# Mutating a minibinder against ribosomal protein uS5 alanine N-acetyltransferase

A tyrosine on one β-strand of the target offered a binder both a ring to lie against and a backbone edge for hydrogen bonding. It belonged to the bacterial [ribosomal protein uS5]-alanine N-acetyltransferase, which a 69-residue minibinder met with its second and third helices and a long C-terminal tail. All structures and changes in binding described here were computed, and none was measured in the laboratory.

Target sequence: MLSTSRTRIDTLSTCHADKILDYYQRNRQRLAPWEPVRGDDFWTLSYWQQRAETSQQQFAAGDAFRFVAINPNTDQIIAVCNFDNIVRGAFQACYLGYSVDGHYQGQGYMTEVLAATIDYMFTEVGLHRIMANYMPVNQASGRVLEKLGFEREGLARHYLKIAGQWQDHILTAKINDER

Starting binder: MSILEQLLQELEENPEDAEVRRSVHRRLQEYANSVDSLSPEEFKLILGIAKIFQQYGADGSDDGNFTYI

The two are predicted to dock like this:
Amino acid sequence: MLSTSRTRIDTLSTCHADKILDYYQRNRQRLAPWEPVRGDDFWTLSYWQQRAETSQQQFAAGDAFRFVAINPNTDQIIAVCNFDNIVRGAFQACYLGYSVDGHYQGQGYMTEVLAATIDYMFTEVGLHRIMANYMPVNQASGRVLEKLGFEREGLARHYLKIAGQWQDHILTAKINDER
Amino acid sequence: MSILEQLLQELEENPEDAEVRRSVHRRLQEYANSVDSLSPEEFKLILGIAKIFQQYGADGSDDGNFTYI
């Protein structure tokens, strides 16, 4: 469990299943252009119960770390961030994905949550490198990553299929600067 | 054919198969643990593997890991 000045950060667990379904339902239309087409199961409670259980197991094994940020005044999930594709050893890196609730855009919440969770990944999990890739038109994500110290490493053409179409992504990474 | 080329090929042939993705991830982890460093070509191959995991999920989930607003 982590906290920031305005949020409580939990690891995704079975007690969050209804709250994370609510988060995705509230944001469905806004997020759709930025995500792959979701299957019908995604919008069910049983899907999120199973995914939350898997996420608890993955956290315990160090295989993936999925966080939810909660507004303590409303008890609602307002942001998610996921660290997965973790490879240790000579690679010591993972990939980061995230989103924030529409009512919380442009207010520094995403940066605030990511700063805390990235610090956890570097100090507690011990990774050397975190990669985050975003579509060029998503300038808001670019600004968040820049503020957090991510640096551009390239452009990957037709990198992922998003909303039914292959999309370019700007490739970025943040290196664990030992202090 | 190197181990990383074999892993990428297996994944490209069956990217939707969760058991293939789990097997490739485990074997990638074993390889990364077995070496002191990665060549530029090996790094490129790992990024190719990670792209597929980002699209399909590394652990059998139907979601990758995406960055947005």

## Isoleucine 69 to phenylalanine

Consider isoleucine 69 to phenylalanine, which left predicted binding about the same. Both versions of the binder's last residue rested on target Trp34. The ring also reached target Asn138 and Ala140, while a backbone hydrogen bond moved from target Ser141 to Arg30. The added contact brought no clear benefit, and the starting design remained the running best.

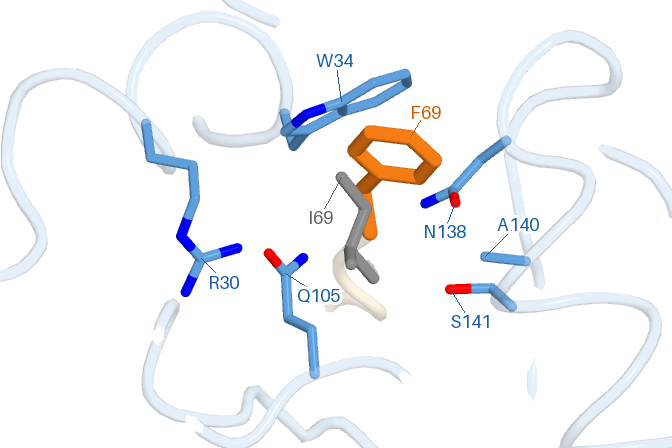
Isoleucine 69 to phenylalanine, with the old side chain gray, the new one orange and target residues, including Arg30, Trp34 and Asn138, blue. Dashes in these pictures mark polar contacts in a single prediction; the text goes by what most predictions agree on, which may be fewer bonds.

## Aspartate 59 to glutamine

In the calculations, aspartate 59 to glutamine appeared neutral for binding. This tail residue traded a hydrogen bond with target Gln58 for one with target Asp63, plausibly an even exchange. The mutation was not kept.

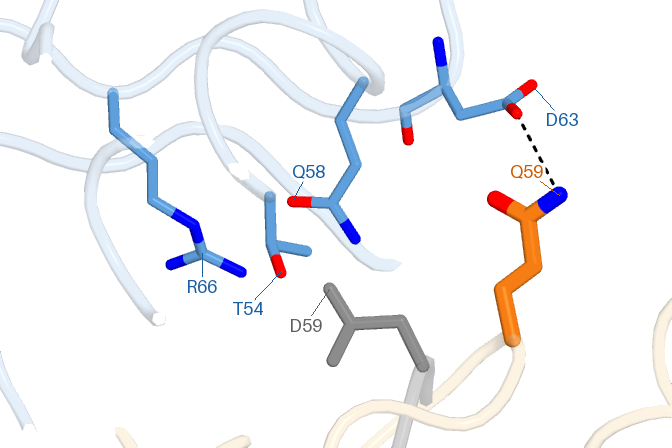
Aspartate 59 to glutamine, with target Gln58 and Asp63.

## Glutamine 54 to histidine and glutamine 55 to asparagine

What glutamine 54 to histidine and glutamine 55 to asparagine did together was reduce predicted binding. In the third helix, His54 kept a hydrogen bond to target Tyr159 but lacked the glutamine's bond to Asn133. The shorter Asn55 still touched target Leu160 but no longer bonded to the Lys161 backbone. Either loss could have mattered, and both glutamines stayed.

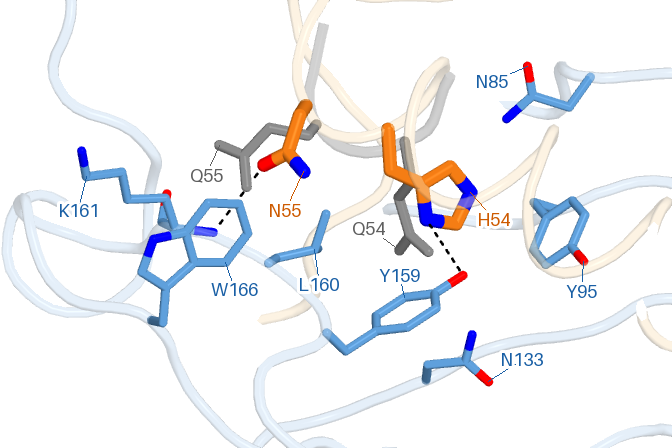
Glutamine 54 to histidine and glutamine 55 to asparagine, with target Asn133, Tyr159, Leu160 and Lys161.

## Aspartate 36 to glutamate and threonine 67 to isoleucine

The design with aspartate 36 to glutamate and threonine 67 to isoleucine showed neither gain nor loss in modelled binding. Loop residue 36 only grazed target Ala90 in either form. In the tail, Ile67 gave up the threonine's hydrogen bond to the target Leu96 backbone and extended its packing from Tyr98 to Gly97, Ala132 and Tyr134. Neither mutation was carried forward.

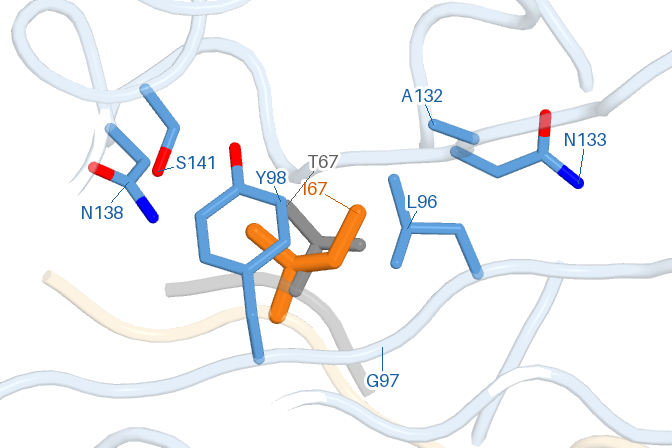
Threonine 67 to isoleucine, with target Leu96, Gly97, Tyr98 and Ala132.

## Alanine 32 to isoleucine

Consider alanine 32 to isoleucine, which made predicted binding far worse and was discarded. Ala32, in the second helix, had formed a backbone-to-backbone hydrogen bond with target Ala90. The mutant could not be placed reliably on the target, so its contacts offered no explanation. A β-branched side chain may have suited neither the helix nor so close an approach.

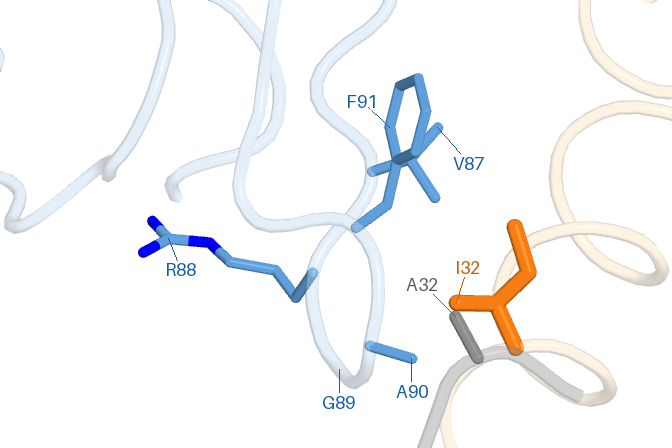
Alanine 32 to isoleucine, with the target loop from Val87 to Phe91.

## Alanine 32 to phenylalanine

As modelled, alanine 32 to phenylalanine appeared to compromise binding. The backbone bond to target Ala90 survived, and the ring lay against Val87 and Phe91. However, binder Leu38 lost contact with target Ala90, and binder Phe43 with target Phe91, suggesting that the ring displaced existing packing. Since the smaller isoleucine had fared worse, shape probably mattered as well as bulk. Alanine stayed.

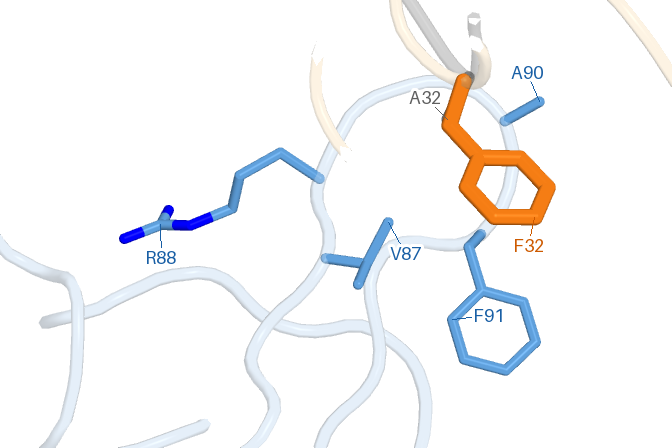
Alanine 32 to phenylalanine, with target Val87, Ala90 and Phe91.

## Alanine 50 to glycine

What alanine 50 to glycine did was boost predicted binding, and this design became the running best. The alanine, in the third helix, had pressed against target Tyr95, whereas glycine only brushed Tyr95 and Asn85. Reduced contact did not explain the gain, and glycine usually costs helix stability. Removing the methyl group may have let the helix settle better against the target.

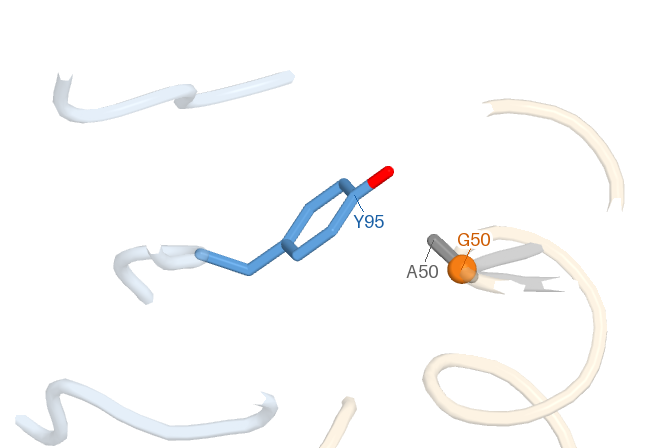
Alanine 50 to glycine, with target Tyr95.

## Lysine 51 to arginine and tyrosine 68 to arginine

The design with lysine 51 to arginine and tyrosine 68 to arginine was one to keep, with better predicted binding. In the third helix, binder Arg51 lay against target Tyr159 and bonded to its backbone, just as the lysine had.

In the running best, the tail's Tyr68 had touched target Trp34 and Glu35 and hydrogen-bonded to Arg38. Arg68 kept that packing, formed a salt bridge with Glu35, and gained hydrogen bonds to target Tyr24 and, backbone to backbone, Tyr98. These may have outweighed the like charge of nearby Arg38, but neither mutation could be credited alone. Both were carried forward.

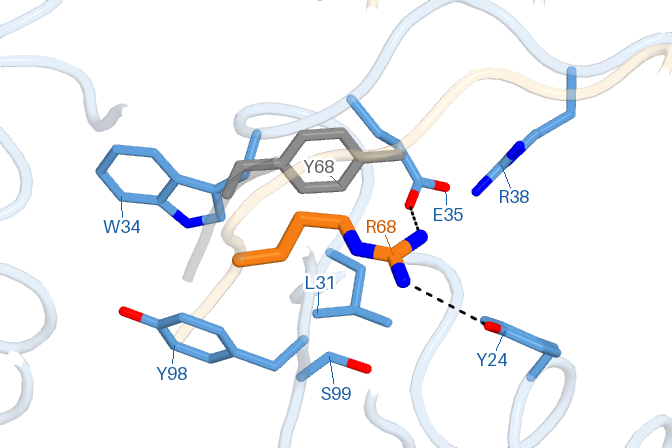
Tyrosine 68 to arginine, with target Tyr24, Trp34, Glu35, Arg38 and Tyr98.

## Threonine 67 to valine

Consider threonine 67 to valine, which improved computed binding and joined the running best. The threonine had rested on target Tyr98 and, by this stage, bonded to the Asn133 backbone. Valine, similar in shape but with a methyl in place of the hydroxyl, nestled among target Tyr98, Ala132, Asn133 and Tyr134. The site seemed to favor a compact nonpolar group. The larger isoleucine had brought no gain, although it came with another mutation and in an earlier background.

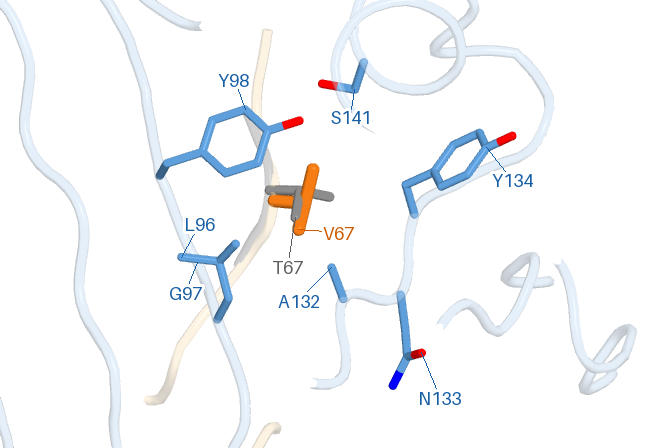
Threonine 67 to valine, with target Tyr98, Ala132, Asn133 and Tyr134.

## Glutamine 54 to isoleucine

According to the prediction, glutamine 54 to isoleucine weakened binding, and it was dropped. Isoleucine touched target Tyr95, Tyr159 and Leu160 but could not reproduce the amide's hydrogen bonds to Asn133 and Tyr159. Even among aromatic neighbors, nonpolar contact seemed a poor substitute for those bonds.

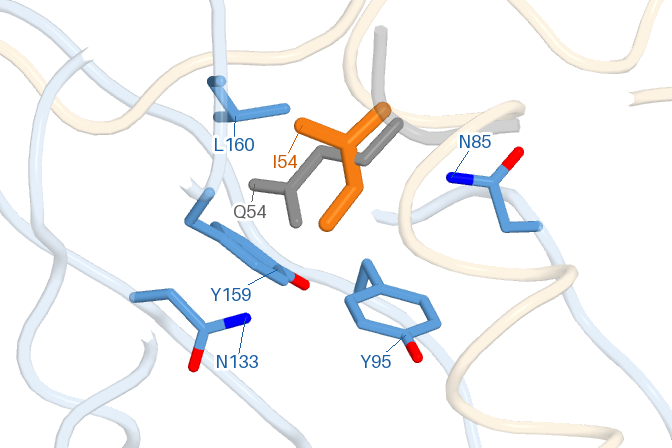
Glutamine 54 to isoleucine, with target Tyr95, Asn133, Tyr159 and Leu160.

## Asparagine 65 to aspartate

The effect of asparagine 65 to aspartate was to reduce expected binding. In the tail, Asn65 had hydrogen-bonded to target Asp84 and to the backbones of Asn82, Tyr95 and Gly97. Aspartate engaged only Asn82. A carboxylate cannot donate hydrogen bonds as an amide does, and its charge was probably unwelcome near Asp84. Asparagine stayed.

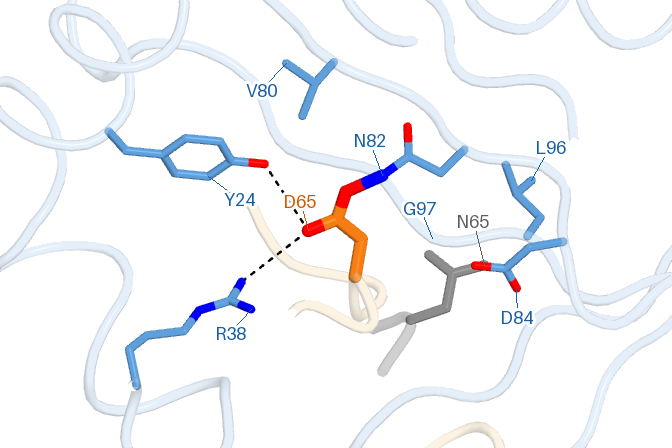
Asparagine 65 to aspartate, with target Asn82, Asp84 and Gly97.

## Glutamine 54 to lysine and isoleucine 69 to valine

The design with glutamine 54 to lysine and isoleucine 69 to valine was one to drop, with poorer predicted binding. Lys54 touched target Tyr95 and Leu160 but lacked the hydrogen bonds to Asn133 and Tyr159. Val69 stayed on target Trp34, left Arg30 and gained a backbone bond with Val100. Binder Asp63 also lost its salt bridge to target Arg38. The result matched the earlier replacements of Gln54, though the valine's share was unknown.

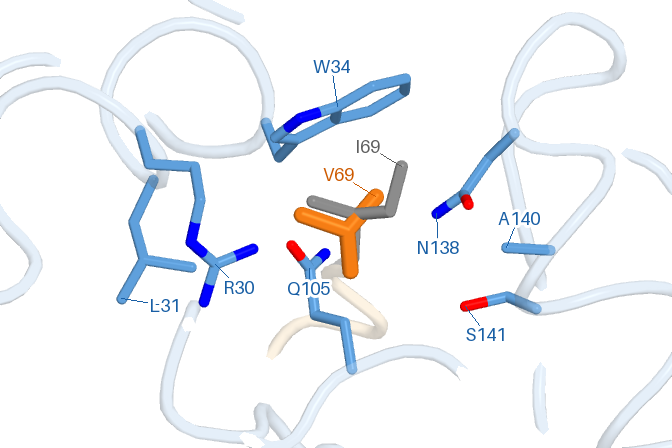
Isoleucine 69 to valine, with target Arg30 and Trp34.

## Arginine 51 to valine

In the calculations, the binder mutation arginine 51 to valine appeared to compromise binding severely, and it was rejected. Valine still touched target Tyr159, but its side chain could not bond to that residue's backbone. Hydrogen bonds from binder Gly50, Gln54 and Arg68 to target Asn85, Asn133 and Tyr98, respectively, also disappeared. Replacing a long polar anchor with a poor helix former may have shifted the third helix.

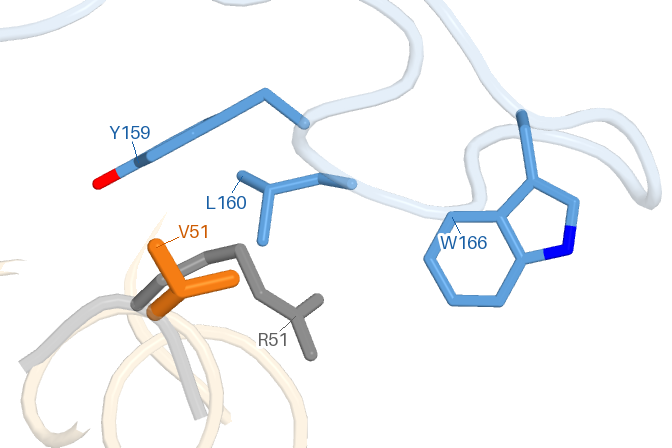
Arginine 51 to valine, with target Tyr159, Leu160 and Trp166.

## Arginine 68 to lysine

What arginine 68 to lysine did was leave predicted binding much as it was. Lysine preserved the salt bridge to target Glu35, the packing against Trp34 and Ser99, and the backbone pairing with Tyr98. Either long cationic side chain seemed adequate, and the running best kept arginine.

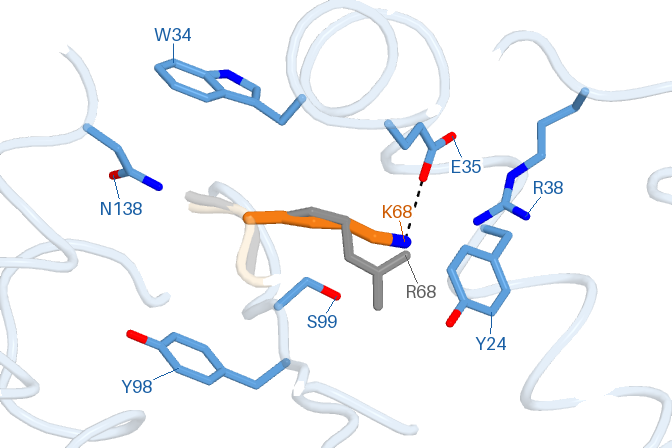
Arginine 68 to lysine, with target Trp34, Glu35, Tyr98 and Ser99.

## Isoleucine 46 to alanine

The isoleucine 46 to alanine design brought no clear gain or loss in computed binding. Both side chains reached target Phe91 from the third helix, so the extra bulk seemed dispensable, perhaps because binder Leu38 and Phe43 also covered that ring. The running best was unchanged.

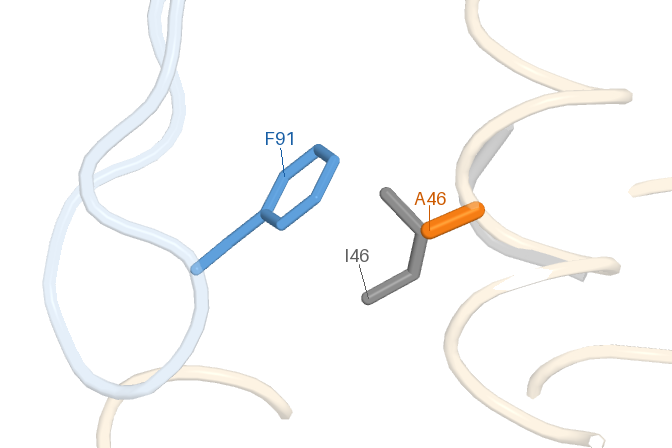
Isoleucine 46 to alanine, with target Phe91.

## The overall best design and the target's preferences

The overall best design combined alanine 50 to glycine, lysine 51 to arginine, threonine 67 to valine and tyrosine 68 to arginine. It was predicted to bind far better than the start, and its interface was modelled with confidence.

Final binder: MSILEQLLQELEENPEDAEVRRSVHRRLQEYANSVDSLSPEEFKLILGIGRIFQQYGADGSDDGNFVRI

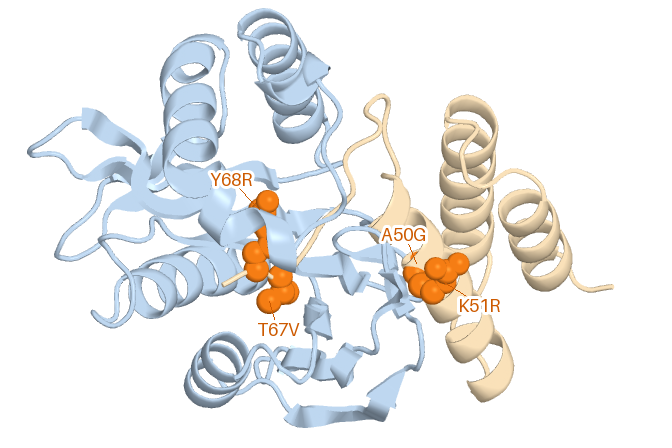
The final complex, with the target pale blue, the binder pale orange and the side chains that differ from the start as orange spheres.

Along the helices, the predictions favored small residues at close approaches: alanine at binder position 32, beside target Ala90, and glycine at 50, beside target Asn85. Nonpolar binder residues Leu28, Leu38 and Phe43 covered the target loop from Val87 to Phe91, though they were never varied. Near target Tyr159 and Asn133, the preference was for hydrogen-bonding side chains, with arginine or lysine at binder position 51 and glutamine at 54.

In the tail, which paired with the backbone of target Tyr98, the predictions favored a neutral amide at 65 and a compact nonpolar residue at 67. The best designs also had a long cation at 68, facing target Glu35. Binder positions 46, 59 and 69 tolerated the single mutations tried. The changes to avoid, by these predictions, were bulk or branching at 32, a short nonpolar residue at 51, a negative charge at 65 and any replacement of Gln54 that gave up its hydrogen bond to target Asn133.